# Side-chain replacements in a nanobody against a carrier domain-containing protein

The target was a carrier domain-containing protein from Alphaproteobacteria.

Target sequence: MVGDGIDVETAVRGVLGDVLGLGDARTAALEPGTPLFGAMPELDSMAVAGLLTELEDRLGIIIDDDEVDGELLESFGALVAFAKAKVAKAA

Starting nanobody, numbered sequentially along the chain: QLQLVESGGGLVQAGGSMRLSCAASGSLAGYVVGWHRQAPGKQRELVAAIFGKLESYDDSVKGRFTISRDNTKNTVYLQMNSLKVEDTAVYYCARAHRSRPSELYWGQGTQVTVSS

Structure prediction before any mutation:
Amino acid sequence: MVGDGIDVETAVRGVLGDVLGLGDARTAALEPGTPLFGAMPELDSMAVAGLLTELEDRLGIIIDDDEVDGELLESFGALVAFAKAKVAKAA
Amino acid sequence: QLQLVESGGGLVQAGGSMRLSCAASGSLAGYVVGWHRQAPGKQRELVAAIFGKLESYDDSVKGRFTISRDNTKNTVYLQMNSLKVEDTAVYYCARAHRSRPSELYWGQGTQVTVSS
């Protein structure tokens, strides 16, 4: 359930690794400046849909379709910041 | 079940433009919608997809094709510019709910023929 000791960054990292099949090395190498949408061929519009659905499930948040744009997925850091804001609002 | 109806296909000269429409019977909220195509003797391939405000394109059509969505009409469009003979194919609209992205529902398809 949401809020009980979940590190949002760790959850986002895990979801990216799992959904995109990155493997342990690439998953661990994600850093705030790592570009996502447009830079990772694995991350197309369909993969984004699965990614965000999995984030909702793991973090207990709701992400509306109209919030989904290129700024949200610009970088790993941008996605983590978005997720943190959603978790804080849901709490 | 959310139904999809494609329209807009036909014959067009190389260099020309055409817009395909994919009208859904209800809201597309929560769905990824894509345009796929199948040329004679080829496998069906994803051409473009849209989810939220995110658009993705196959490299062979990037810069020439634009996918868009009108939520008030529950319709997804594929604007095809600078058409080439190799764009000749049956074009299919497909959708998948974001929670089950591998479970595709297909429309009937619309033929696009590009003549030289």

All structures and binding outcomes described here were computed, and none was measured.

## 1. Ile50Gln, Phe51Val and Arg98Glu

The predicted verdict on this triple replacement was greatly reduced binding, so the starting design remained the parent sequence. In the binder's CDR2, Ile50 had only grazed target Ser45, but Phe51 had rested against Ser45, Val48, Ala49, Asp65 and Val68. In CDR3, Arg98 had formed salt bridges with target Glu56 and Asp65. The mutant could not be placed reliably on the target. Charge repulsion and lost packing were both plausible causes, but could not be separated.

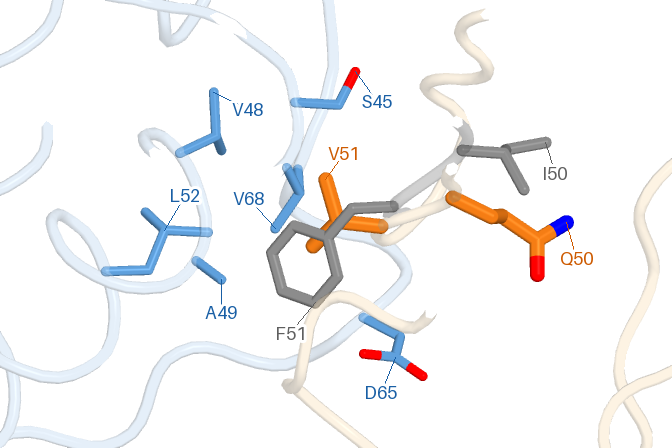
Phe51Val and Ile50Gln near target Ser45, Val48, Ala49, Asp65 and Val68, with old side chains gray, new ones orange and target residues blue. Each close-up shows one of several predicted models, with close polar atoms joined by dashes; the description keeps to bonds found in a majority of the models.

## 2. Gly52Ala

Gly52Ala was a predicted gain for binding and was carried forward. The CDR2 glycine had scarcely reached target Asp65 and Val68, whereas alanine packed against both. The added methyl group may have filled a gap or steadied the loop, apparently outweighing nearby losses that included a backbone hydrogen bond between binder Lys53 and target Val68.

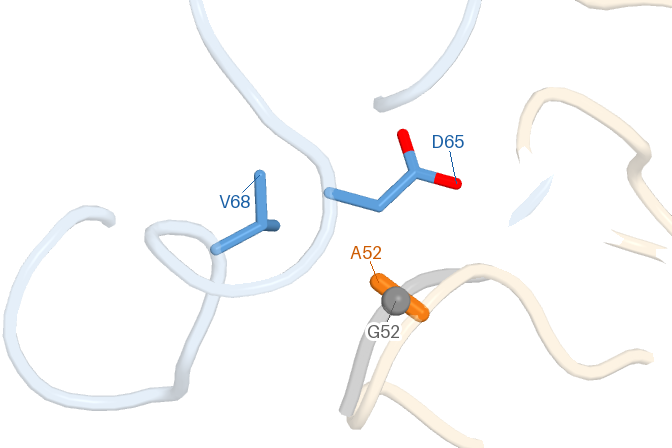
Gly52Ala beside target Asp65 and Val68.

## 3. Gly30Ser and Ser99Arg

Compared with the parent sequence, this mutant showed a gain in predicted affinity, and both replacements were kept. In CDR3, Ser99 had merely brushed target Thr53, while arginine formed a salt bridge with Glu56 and a hydrogen bond to the Ile63 backbone. In CDR1, Ser30 lost glycine's backbone hydrogen bond to target Asp65. A long, positive side chain meeting an acidic surface seemed the likelier benefit, although the two changes were made together.

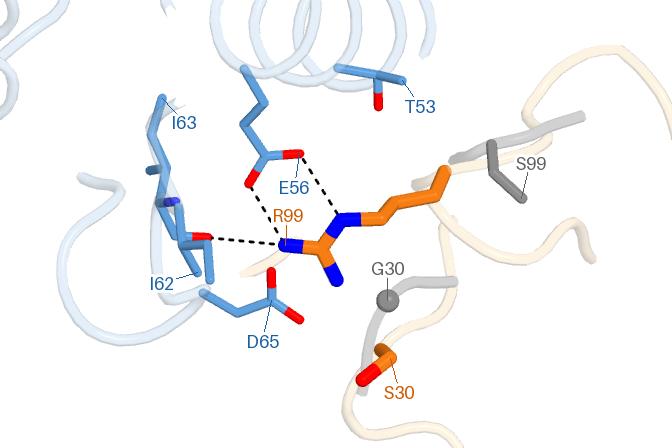
Ser99Arg and Gly30Ser with target Thr53, Glu56, Ile63 and Asp65.

## 4. Ala29Gly and Ser102Gly

Binding after these replacements was predicted to fall, and neither was kept. CDR1 position 29 stayed at the fringe of target Asp65, and CDR3 position 102 had no stable contact in either form. Elsewhere, binder Arg99 lost its hydrogen bond to target Ile63, and binder Leu104 left target Met46. The glycines may have loosened the loops that presented these residues.

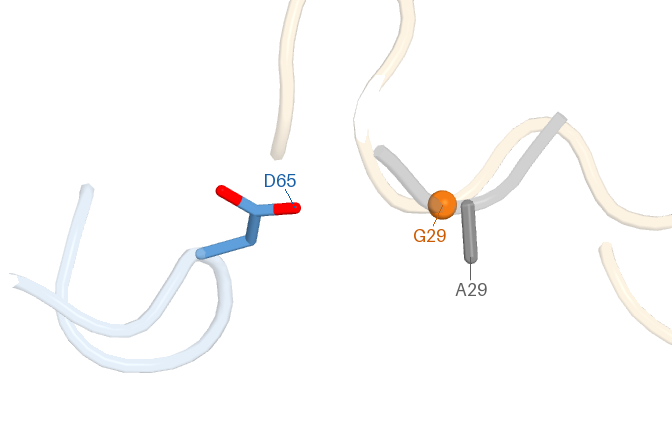
Ala29Gly beside target Asp65.

## 5. Ala52Leu

The Ala52Leu mutant, set against the parent sequence, was modelled as a roughly equivalent binder, so alanine stayed. Leucine retained this CDR2 position's packing against target Val68 and added Asp65. However, binder Phe51 lost contact with Asp65, Leu54 with Val68, and Arg98 gave up a hydrogen bond to target Thr53, suggesting that the extra bulk mostly redistributed contacts.

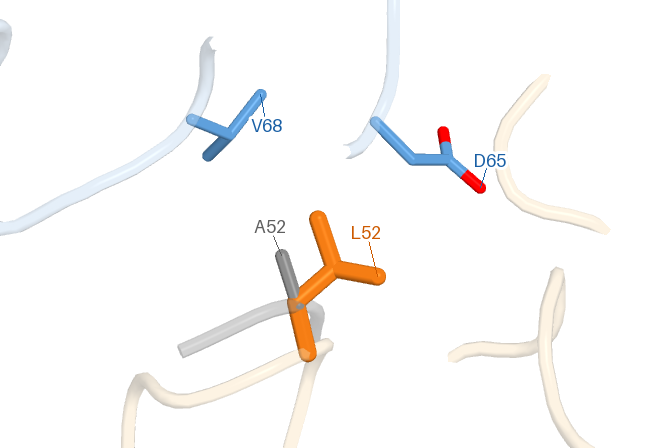
Ala52Leu with target Asp65 and Val68.

## 6. Lys53Met

The computed verdict on Lys53Met was reduced binding, and lysine was retained. This CDR2 lysine had lightly touched target Asp66, Val68 and Asp69, whereas methionine brushed only Val68. Opposite charges attract even without a salt bridge, so removing a positive charge near the aspartates probably carried a cost.

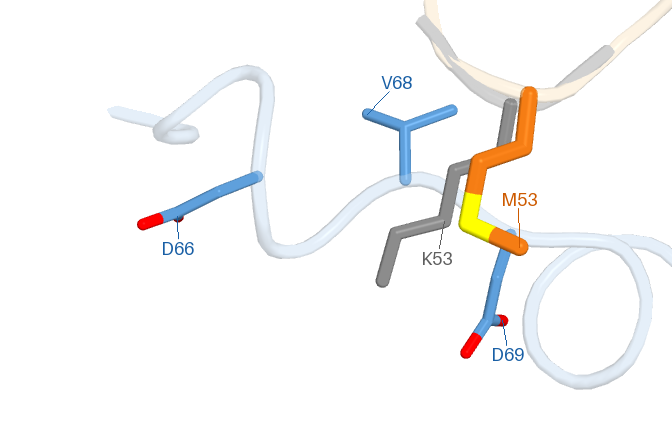
Lys53Met near target Asp66, Val68 and Asp69.

## 7. Arg99Asn

Arg99Asn was a predicted loss for binding and was discarded. The CDR3 arginine's salt bridge with target Glu56 and hydrogen bond to the Ile63 backbone gave way to glancing contact with Thr53 and Glu56. Asparagine, though polar, apparently lacked the reach and charge that suited this site.

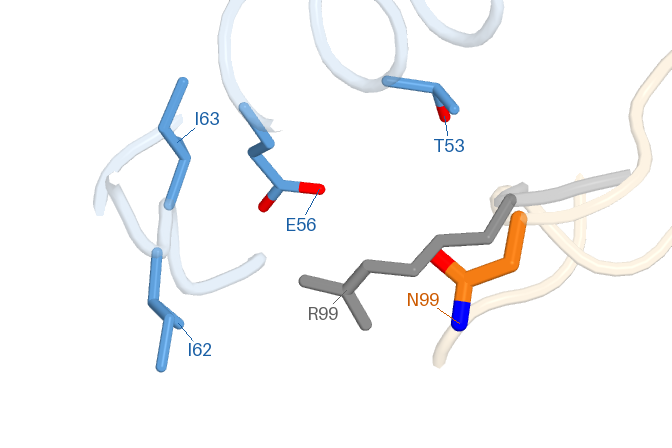
Arg99Asn with target Thr53, Glu56, Ile62 and Ile63.

## 8. Ser30Arg and Arg99Gln

Relative to the parent sequence, this mutant showed a loss of computed affinity and was set aside. In CDR1, Arg30 took over the salt bridge with target Glu56 and made a backbone hydrogen bond to Asp65. In CDR3, Gln99 lay against target Thr53 but no longer bonded to Glu56 or Ile63. Supplying the charge from another loop did not appear to compensate.

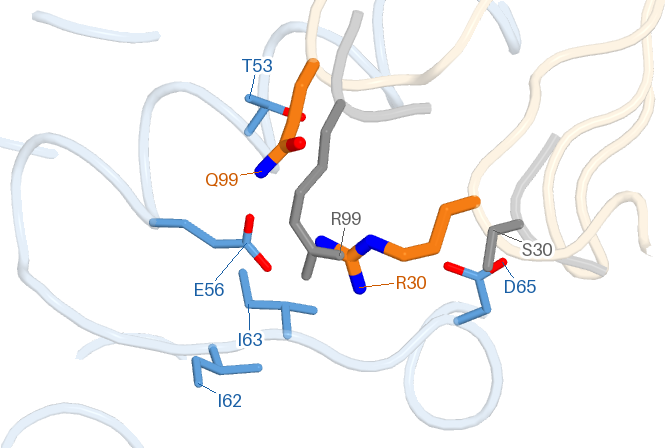
Arg99Gln and Ser30Arg with target Thr53, Glu56, Ile63 and Asp65.

## 9. Lys53Ile

After Lys53Ile, modelled binding was reduced, and the parent sequence stood. Isoleucine packed against target Asp69, which lysine had only skimmed, but binder Leu54 lost its own contact there. As with methionine, a hydrocarbon-rich side chain seemed a poor substitute for a positive charge beside this acidic target loop.

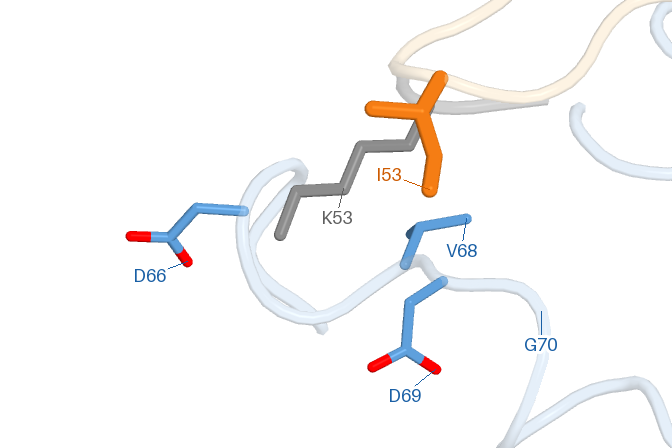
Lys53Ile near target Asp66, Val68, Asp69 and Gly70.

## 10. Ser30Val

The Ser30Val mutant was predicted to be a weaker binder than the parent sequence and was dropped. Serine had made marginal contact with target Asp65, and valine made no lasting contact at all. So small a change explained little, although losing a hydroxyl near a carboxylate may have mattered.

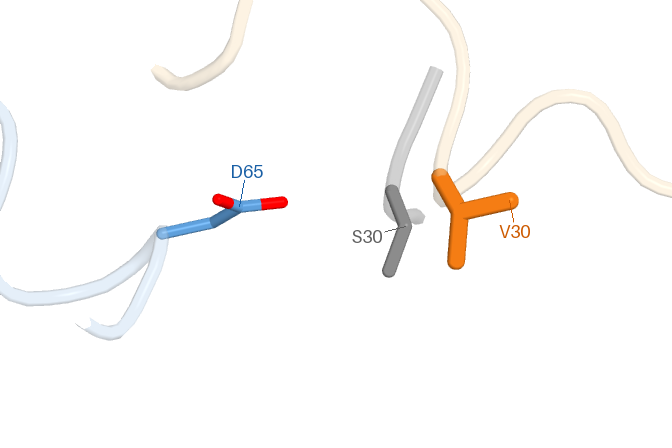
Ser30Val beside target Asp65.

## 11. Phe51Trp

The predicted verdict on Phe51Trp was essentially unchanged binding, so phenylalanine stayed. Both rings lay against target Val48, Ala49, Leu52 and Asp65. Tryptophan exchanged target Ser45 for Val68 and added a hydrogen bond to Asp65. That bond may only have repaid the cost of stripping water from the polar groups.

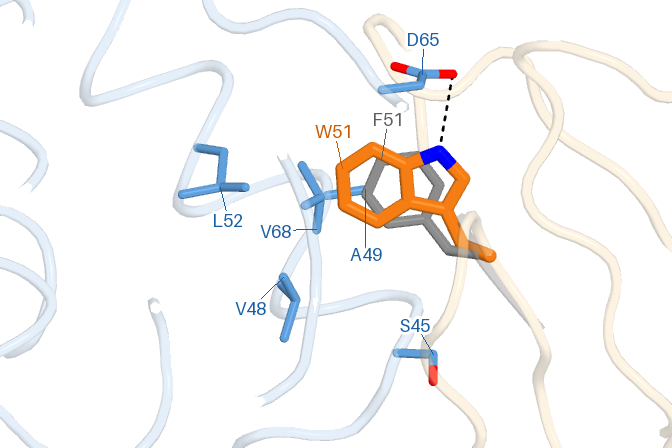
Phe51Trp with target Val48, Ala49, Leu52, Asp65 and Val68.

## 12. Ser30Ile

Ser30Ile was a loss for modelled binding and was not kept. Like serine, isoleucine hardly met target Asp65, but binder Arg98 and Arg99 lost hydrogen bonds to target Thr53 and Ile63, respectively. Together with valine, it suggested that branched, nonpolar side chains were ill suited to this polar edge.

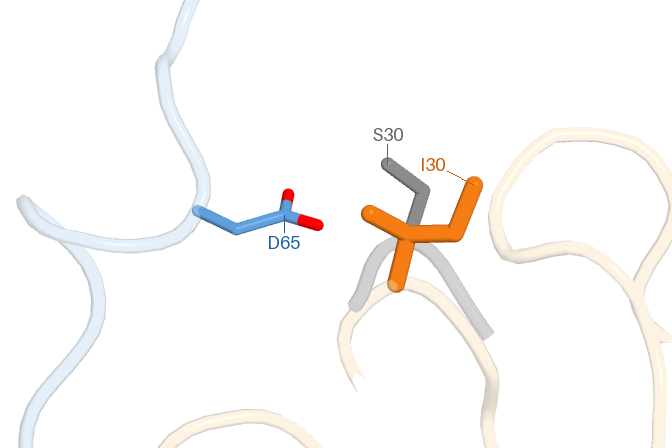
Ser30Ile beside target Asp65.

## 13. Phe51Leu

In comparison to the parent sequence, the binder carrying Phe51Leu showed a gain in predicted affinity and took its place. Leucine kept target Val48 and Ala49, gained Val68, and gave up Ser45, Leu52 and Asp65. Binder Ser30 gained a hydrogen bond to target Asp65, while Arg98 lost its salt bridge with target Glu56. A smaller aliphatic side chain perhaps fitted the nonpolar patch without crowding the aspartate.

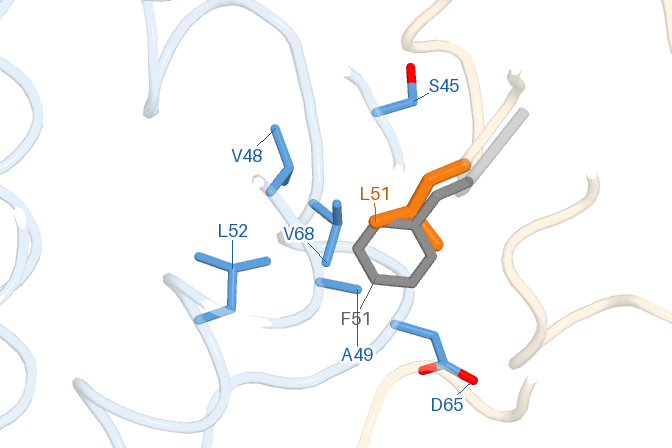
Phe51Leu with target Ser45, Val48, Ala49, Leu52, Asp65 and Val68.

## 14. Ala29Ile, Ala52Leu and Glu55Ile

Binding after these replacements was predicted to improve, and all three entered the parent sequence. Binder Leu52 packed against target Asp65 as well as Val68. Like their predecessors, Ile29 only grazed target Asp65, and Ile55 in CDR2 only grazed target Phe37 and Ser45. The binder's framework Leu46 gained contact with target Asp44. Since Ala52Leu alone had been neutral earlier, the benefit may have depended on the new neighbor Leu51 or on the other replacements, one of which removed a negative charge near an acidic target.

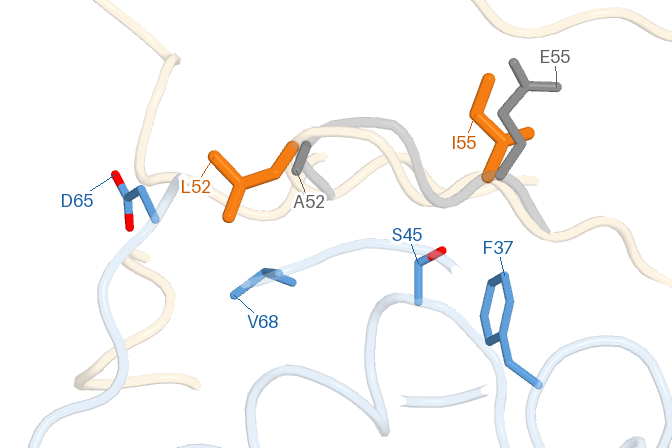
Ala52Leu and Glu55Ile with target Phe37, Ser45, Asp65 and Val68.

## 15. Leu52Ala, Ala96Gly and Ser102Glu

This mutant, set against the parent sequence, was computed to be a far weaker binder and was discarded. Ala52 kept target Val68 but lost Asp65, while CDR3 positions 96 and 102 had no persistent contact before or after. Binder Arg98 even regained its salt bridge with target Glu56, so the contacts did not explain so large a fall. A more flexible CDR3 or the added negative charge may have contributed.

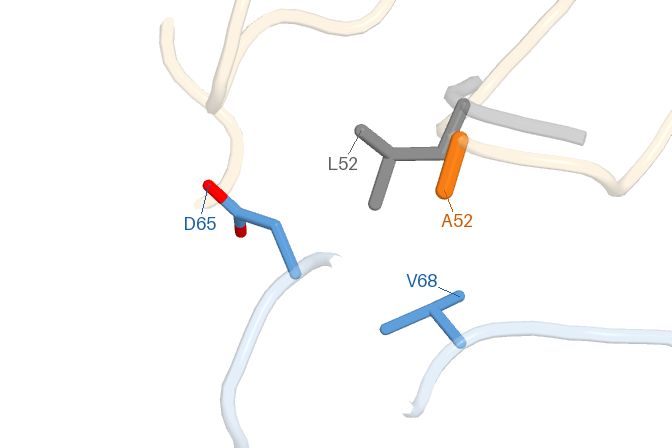
Leu52Ala beside target Asp65 and Val68.

## 16. Arg98Glu

The predicted verdict on Arg98Glu was greatly reduced binding, and arginine was retained. This CDR3 residue had formed a salt bridge with target Asp65 and hydrogen bonds with Thr53 and the Ile63 backbone. With glutamate, no dependable binding arrangement emerged, probably because it faced carboxylates of like charge. The same reversal could thus have sufficed to undo the first mutant.

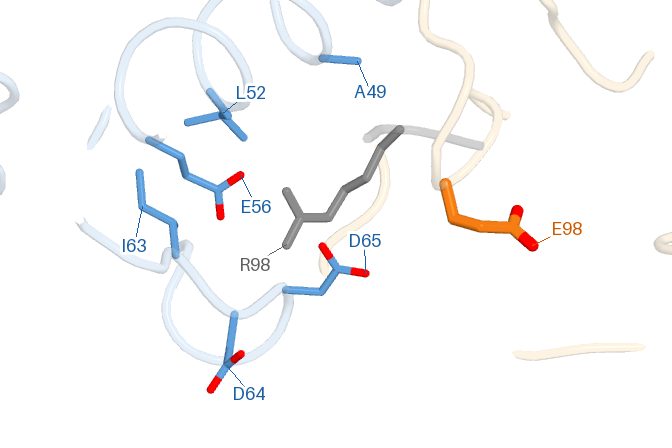
Arg98Glu with target Glu56, Ile63, Asp64 and Asp65.

## What the predictions favored

The best design was mutant 14, predicted to bind far better than the starting nanobody. It carried Ala29Ile, Gly30Ser, Phe51Leu, Gly52Leu, Glu55Ile and Ser99Arg, and its interface was modelled with confidence.

Final sequence: QLQLVESGGGLVQAGGSMRLSCAASGSLISYVVGWHRQAPGKQRELVAAILLKLISYDDSVKGRFTISRDNTKNTVYLQMNSLKVEDTAVYYCARAHRRRPSELYWGQGTQVTVSS

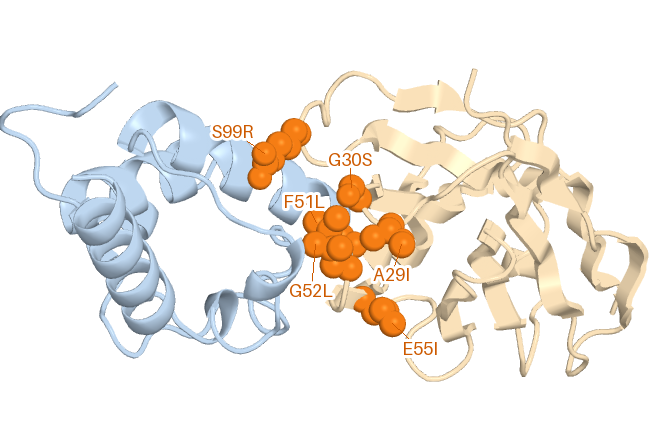
The final complex, with the target pale blue, the binder pale orange and side chains that differ from the start as orange spheres.

The predictions favored positive charge facing the target's acidic residues: Arg98 against Asp65, Arg99 against Glu56, and Lys53 near Asp66 and Asp69. They also favored aliphatic packing from CDR2, where Leu51, Leu52 and Leu54 together covered target Phe37, Val48, Ala49 and Val68. Leucine was preferred to an aromatic ring at binder position 51. At 52, alanine improved on glycine, and leucine did about as well as alanine. Small, polar serine suited position 30. Binder Ala49, Leu54 and Ser56 hydrogen-bonded to target Ser45, and binder Val32, Leu46 and Leu104 packed around target Met46, although these positions were never varied.

The predictions most clearly disfavored a negative charge at binder position 98. They also went against the neutral replacements tried at 53 and 99 and branched nonpolar residues at 30. New loop glycines and glutamate at 102 appeared only in losing combinations, so the case against each was less certain.